# Fitting a nanobody to cytidine deaminase

The target was a cytidine deaminase from the Terrabacteria group, an enzyme that converts cytidine to uridine. The site on it combined a helix near the N-terminus with neighboring strands and loops, offering hydrophobic side chains, exposed backbone and several charged residues.

Target sequence: MLTDELREKLIEAALEARRWAYAPYSGYSVGAALLTASGRIYDGVNVENASYPNTICAERVAVFKAVSEGEREFIAIAVVTSNGGAPCGACRQVLSEFGFDTIVLIADERRNLVAETTVGELLPRAFRKEQVVKETRASV

Starting nanobody: QLQLVESGGGLVQAGGSMRLSCAASGSIEDYVMGWHRQAPGKQRELVAAILGDVSVYDDSVKGRFTISRDNTKNTVYLQMNSLKVEDTAVYYCARTEVTPDGKSYWGQGTQVTVSS

All structures and binding changes described here were computed, and none was measured in an experiment. Residues are numbered sequentially along each chain, without an antibody numbering scheme.

In the starting model, the binder's CDR1 loop placed V32 against target G39 and I75. CDR2 spanned target residues including L6, A37, E73 and I75, while CDR3 ran alongside target G39 and I41. Each design added mutations to the current lead, meaning the best design up to that point.

## Around target A37 and G39

The takeaway for A49L with D101L was that predicted binding deteriorated sharply. Binder A49 had rested against target A37, and binder D101 had only grazed target R40. The mutant could not be placed reliably on the target, so there were no new contacts to inspect. Leucine may have crowded the space that alanine occupied, but the two mutations could not be judged separately. The starting design remained the current lead.

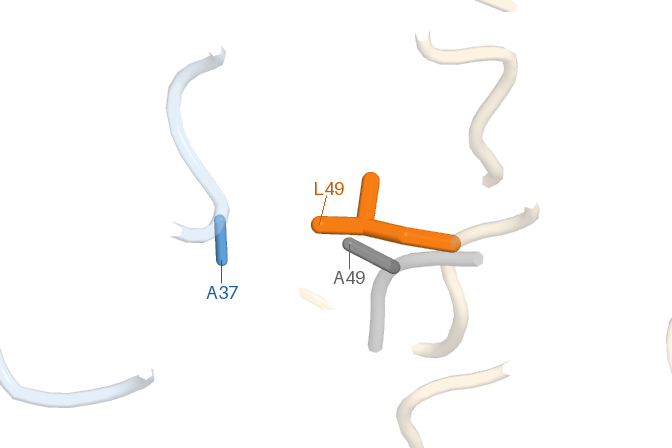
Binder A49L beside target A37, with the old side chain in gray, the new one in orange and the target in blue. Only one of the repeated predictions is pictured each time, with dashes for its possible hydrogen bonds; only those that persist from model to model count as bonds in the text.

It seemed that V32F and T99S, placed together in the current lead, were highly unfavorable to predicted binding. Binder V32 had touched target G39 and I75, while the backbone of binder T99 hydrogen-bonded to the backbones of target G39 and I41. No dependable arrangement emerged for the mutant. Serine can in principle make the same backbone bonds, which made the bulky phenylalanine the likelier suspect. Neither mutation was kept.

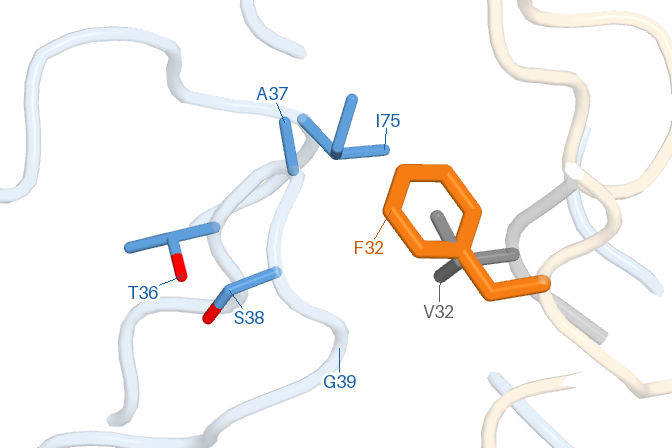
Binder V32F among target T36, A37, S38, G39 and I75.

## Near target D43 and target D101

Next came P100R, which was predicted to help binding. The binder's proline had made only glancing contact with target R40 and I41. Arginine formed a salt bridge with target D43, and its backbone hydrogen-bonded to target R40. Proline lacks a backbone NH and restricts the shape of a loop, so replacing it may have helped through the main chain as well as the side chain. This design became the current lead.

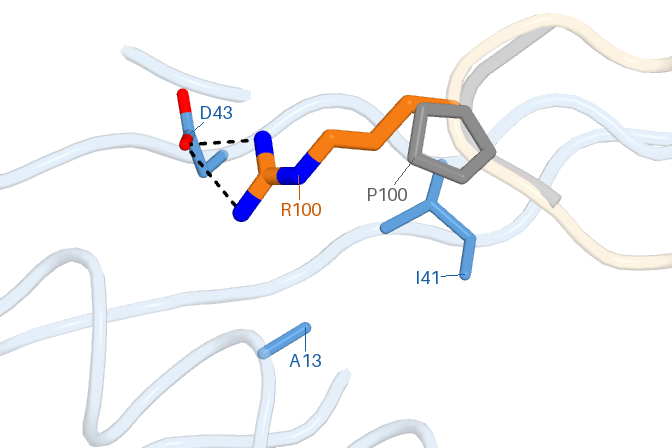
Binder P100R with target A13, I41 and D43.

Owing to V56R, the modelled complex strengthened greatly. Binder V56 had simply leaned on target E73. Arginine lay against target F74, I75 and D101, hydrogen-bonded to their backbones and formed a salt bridge with target D101. Its guanidinium group can donate hydrogen bonds in several directions, which probably suited this cluster of backbone carbonyls.

Elsewhere, binder R100 gained a salt bridge with target E16 and binder L46 met target A37, while some contacts disappeared, including those with target L2 and T3. V56R joined P100R in the current lead.

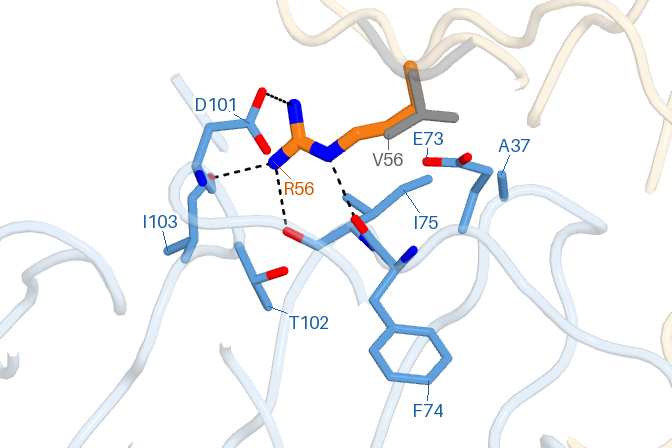
Binder V56R with target residues including E73, F74, I75 and D101.

With binder mutations D101P and G102N, the predicted association deteriorated badly. Both original residues had only brushed target R40. The asparagine settled against R40 and hydrogen-bonded to the backbone of target G39, while the proline found no lasting contact. However, binder T99 lost its backbone bond to target I41, and binder T96 stopped packing against target S38. The pair may have bent CDR3 out of position, at a cost the new contacts could not repay. Both were dropped.

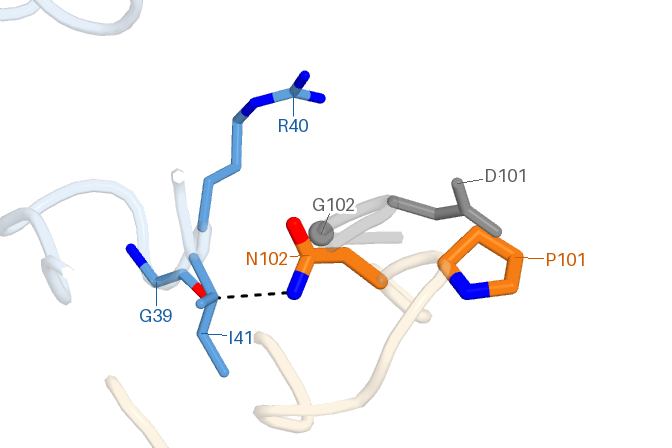
Binder G102N and D101P beside target G39, R40 and I41.

## CDR2 and the surface around target I75

For R56F with E97H, the takeaway was a steep fall in predicted binding. Binder R56 had bonded to the backbones of target F74, I75 and D101, whereas binder E97 had scarcely reached target G39. The mutant had no trustworthy bound structure. Phenylalanine's side chain cannot donate those hydrogen bonds, a plausible cause, although the histidine may also have contributed. The current lead was unchanged.

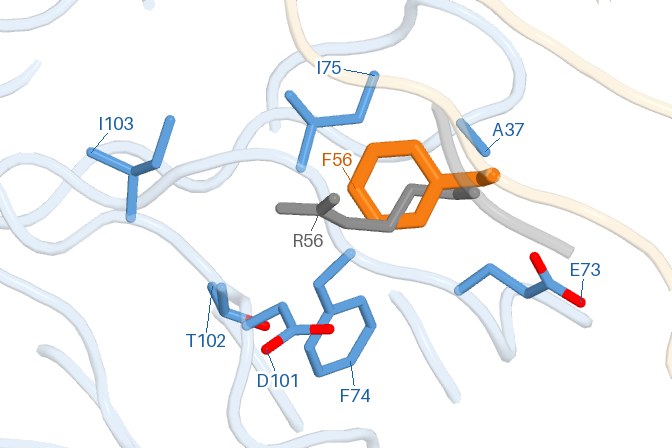
Binder R56F with target residues including F74, I75 and D101.

R56T, placed alone in the current lead, appeared strongly unfavorable to computed binding. Threonine touched and hydrogen-bonded to target E73, but gave up arginine's contacts with target F74, I75 and D101. Extra packing by binder V32 and V54 did not compensate. Being polar was apparently not enough for a side chain too short to reach the backbone cluster, and arginine stayed.

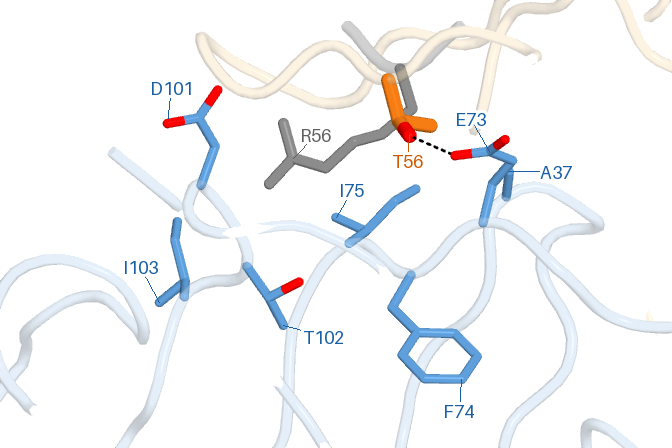
Binder R56T with target residues including E73, F74, I75 and D101.

Consider A49Y with T99M, a pair predicted to hurt binding severely. In the current lead, binder A49 sat against target A37, and binder T99 paired its backbone with that of target I41. The mutant's position on the target was too uncertain to interpret. Both mutations added bulk where the chains approached closely, so crowding at either was possible. Neither was carried forward.

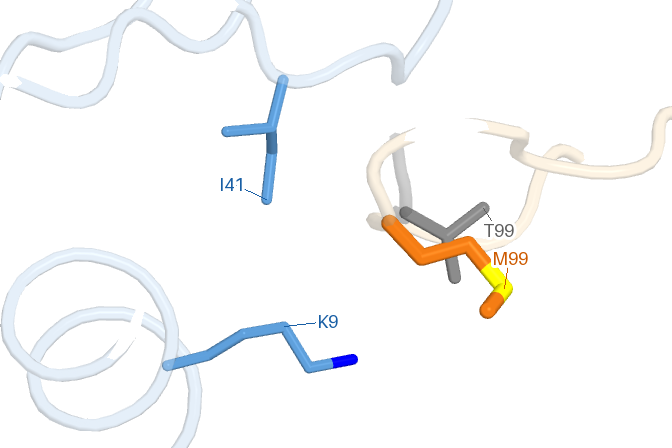
Binder T99M beside target K9 and I41.

After Y57H, the modelled complex stayed about as strong as before. Tyrosine and histidine alike only skimmed target E73, although binder T96 lost its packing against target S38. Position 57 seemed to contribute little directly, despite sitting next to binder R56. The current lead kept its tyrosine.

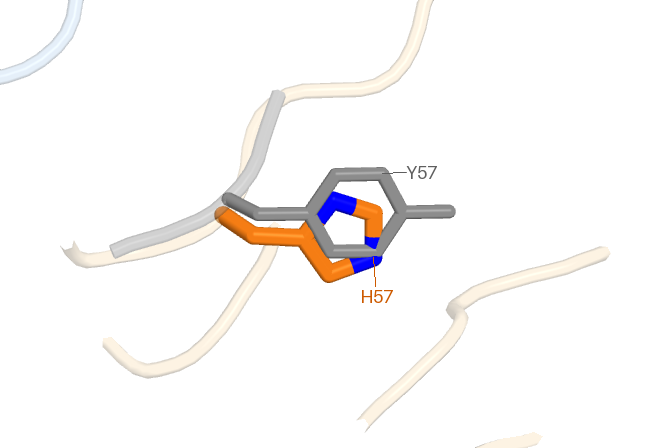
Binder Y57H, with no target residue close enough to be drawn.

## CDR3 along target I41

With A49L and R100N, the association was predicted to deteriorate greatly. Leucine kept contact with target A37 and also reached target I75. Asparagine, however, only grazed target R40 and I41, losing arginine's salt bridges to target E16 and D43 and its hydrogen bonds to target A13 and R40. Binder R56 also lost its bond to target F74, perhaps because the leucine shifted CDR2. Either mutation could have done the damage, and both were discarded.

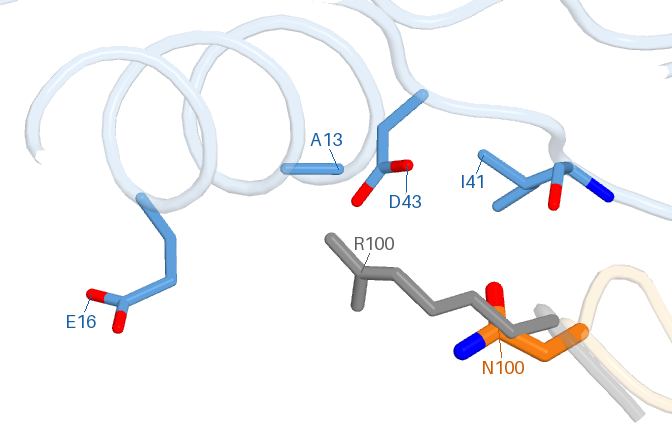
Binder R100N with target A13, E16, I41 and D43.

The takeaway for R100F was that predicted binding held roughly steady. The salt bridges to target E16 and D43 vanished, but the ring lay against target A13, I41 and D43, and the binder's backbone bond to target R40 survived. Positive charge thus seemed dispensable here when packing could take its place. Arginine remained in the current lead.

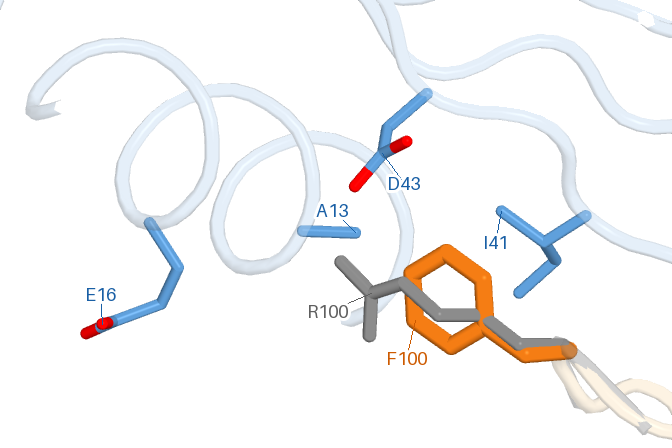
Binder R100F with target A13, E16, I41 and D43.

It seemed that T96S and V98I, added together, were favorable to predicted binding. Serine kept threonine's hydrogen bond to the backbone of target S38 but shed its packing against target S38 and G39. Like valine, isoleucine nestled against target L6, L35 and I41, with a backbone hydrogen bond to target K9. Binder L46 lost touch with target A37.

These contacts did not explain the gain. Isoleucine's extra carbon may have filled the hydrophobic patch better, or serine may have eased the loop's fit, but neither was tested alone. Both entered the current lead.

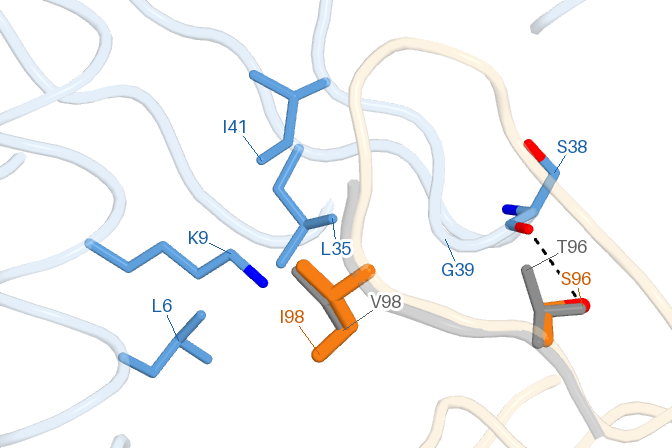
Binder V98I and T96S with target L6, K9, L35, S38, G39 and I41.

## CDR1 and CDR2 beside target I75

Then came V32Y, which was predicted to hurt binding badly. Valine had fitted against target G39 and I75, and with tyrosine no reliable complex emerged. This single mutation echoed the earlier design containing V32F, suggesting too little room there for an aromatic ring. Valine was retained.

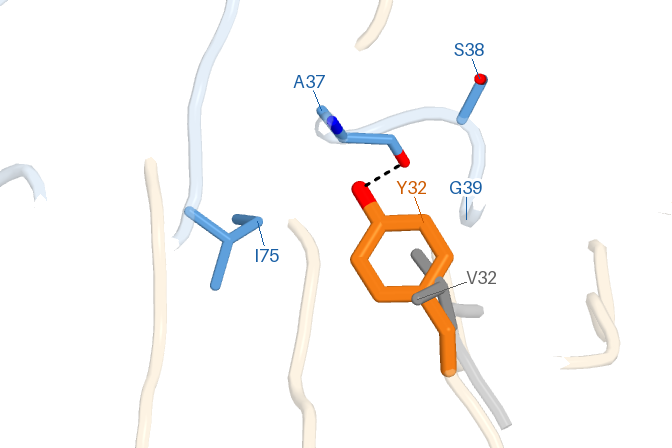
Binder V32Y among target A37, S38, G39 and I75.

Owing to R56K, the modelled complex weakened. In the current lead, arginine hydrogen-bonded to the backbones of target F74, I75 and D101. Lysine kept only the F74 bond, though it touched target E73, F74 and I75 and formed a salt bridge with target D101. Since the charge was preserved, arginine's advantage probably lay in its broader network of backbone bonds. The mutation was not kept.

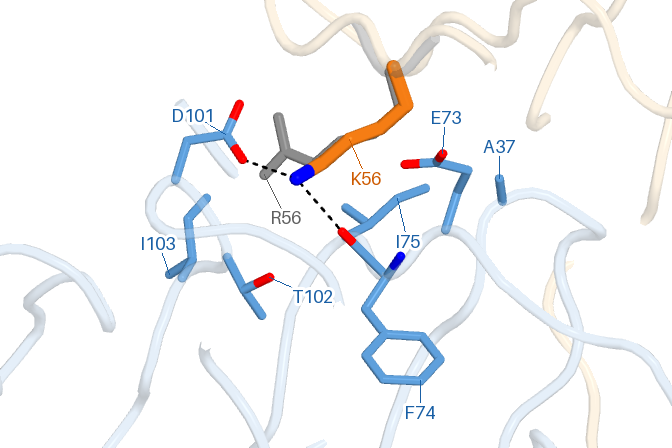
Binder R56K with target residues including E73, F74, I75 and D101.

## Between target A13 and D43

With R100K, the predicted association seemed to hold. Lysine lost arginine's links to target A13 and E16 but preserved the salt bridge to target D43, the packing against target I41 and the backbone bond to target R40. The same swap that had cost predicted binding at binder position 56 was tolerated here. Without a clear gain, the current lead stood.

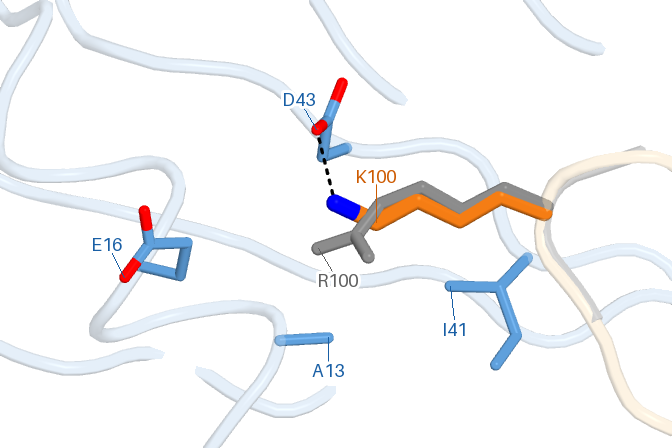
Binder R100K with target A13, E16, I41 and D43.

For T99V with R100W, the takeaway was a large drop in predicted binding. Valine maintained threonine's backbone bonds to target G39 and I41. Tryptophan lay against target A13, I41 and D43, but lacked arginine's salt bridges and hydrogen bonds, including the backbone bond to target R40 that phenylalanine had kept. The larger ring may have displaced the loop, or threonine's hydroxyl may have mattered in a way the contacts did not show. Neither mutation was adopted.

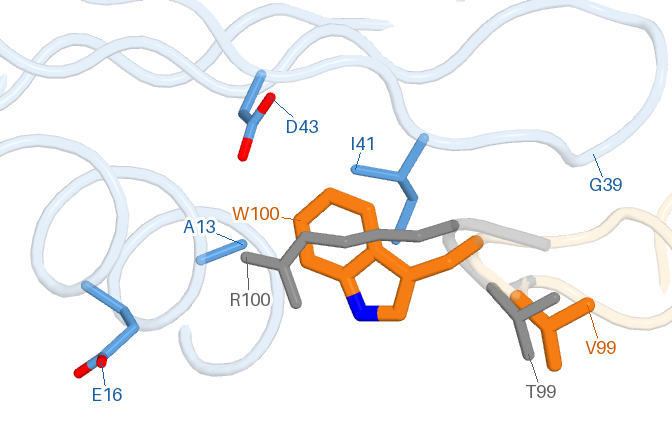
Binder R100W and T99V with target A13, E16, G39, I41 and D43.

## The whole interface

The best design overall carried V56R, T96S, V98I and P100R. It was predicted to bind far better than the starting nanobody, and its interface was modelled with confidence.

Final sequence: QLQLVESGGGLVQAGGSMRLSCAASGSIEDYVMGWHRQAPGKQRELVAAILGDVSRYDDSVKGRFTISRDNTKNTVYLQMNSLKVEDTAVYYCARSEITRDGKSYWGQGTQVTVSS

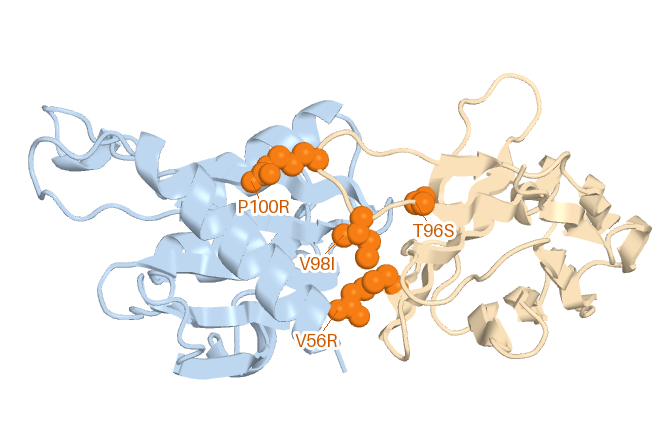
The final complex, with the target in pale blue, the binder in pale orange and side chains that differ from the start as orange spheres.

The predictions favored a binder that engaged this target's exposed backbone. The clearest preference was for arginine at binder position 56, reaching target F74, I75 and D101, where valine, threonine and even lysine fell short. Binder position 100 was more permissive. Arginine, lysine and phenylalanine fared similarly, each contacting target I41 and D43 while keeping a backbone bond to target R40.

Along the rest of CDR3, the models favored binder S96 and I98 as a pair, with the small polar residue beside target S38 and the branched hydrophobic one on target L6, L35 and I41. Binder T99 supplied backbone pairing with target G39 and I41, and every design that replaced it did far worse, though always alongside another mutation.

The predictions argued against an aromatic ring in place of binder V32. Less certainly, because the mutations came in pairs, they also argued against enlarging binder A49, placing asparagine or tryptophan at binder position 100, or remodelling binder positions 101 and 102. They favored compact side chains near target A37 and G39, with long ones reserved for positions that had a partner to reach.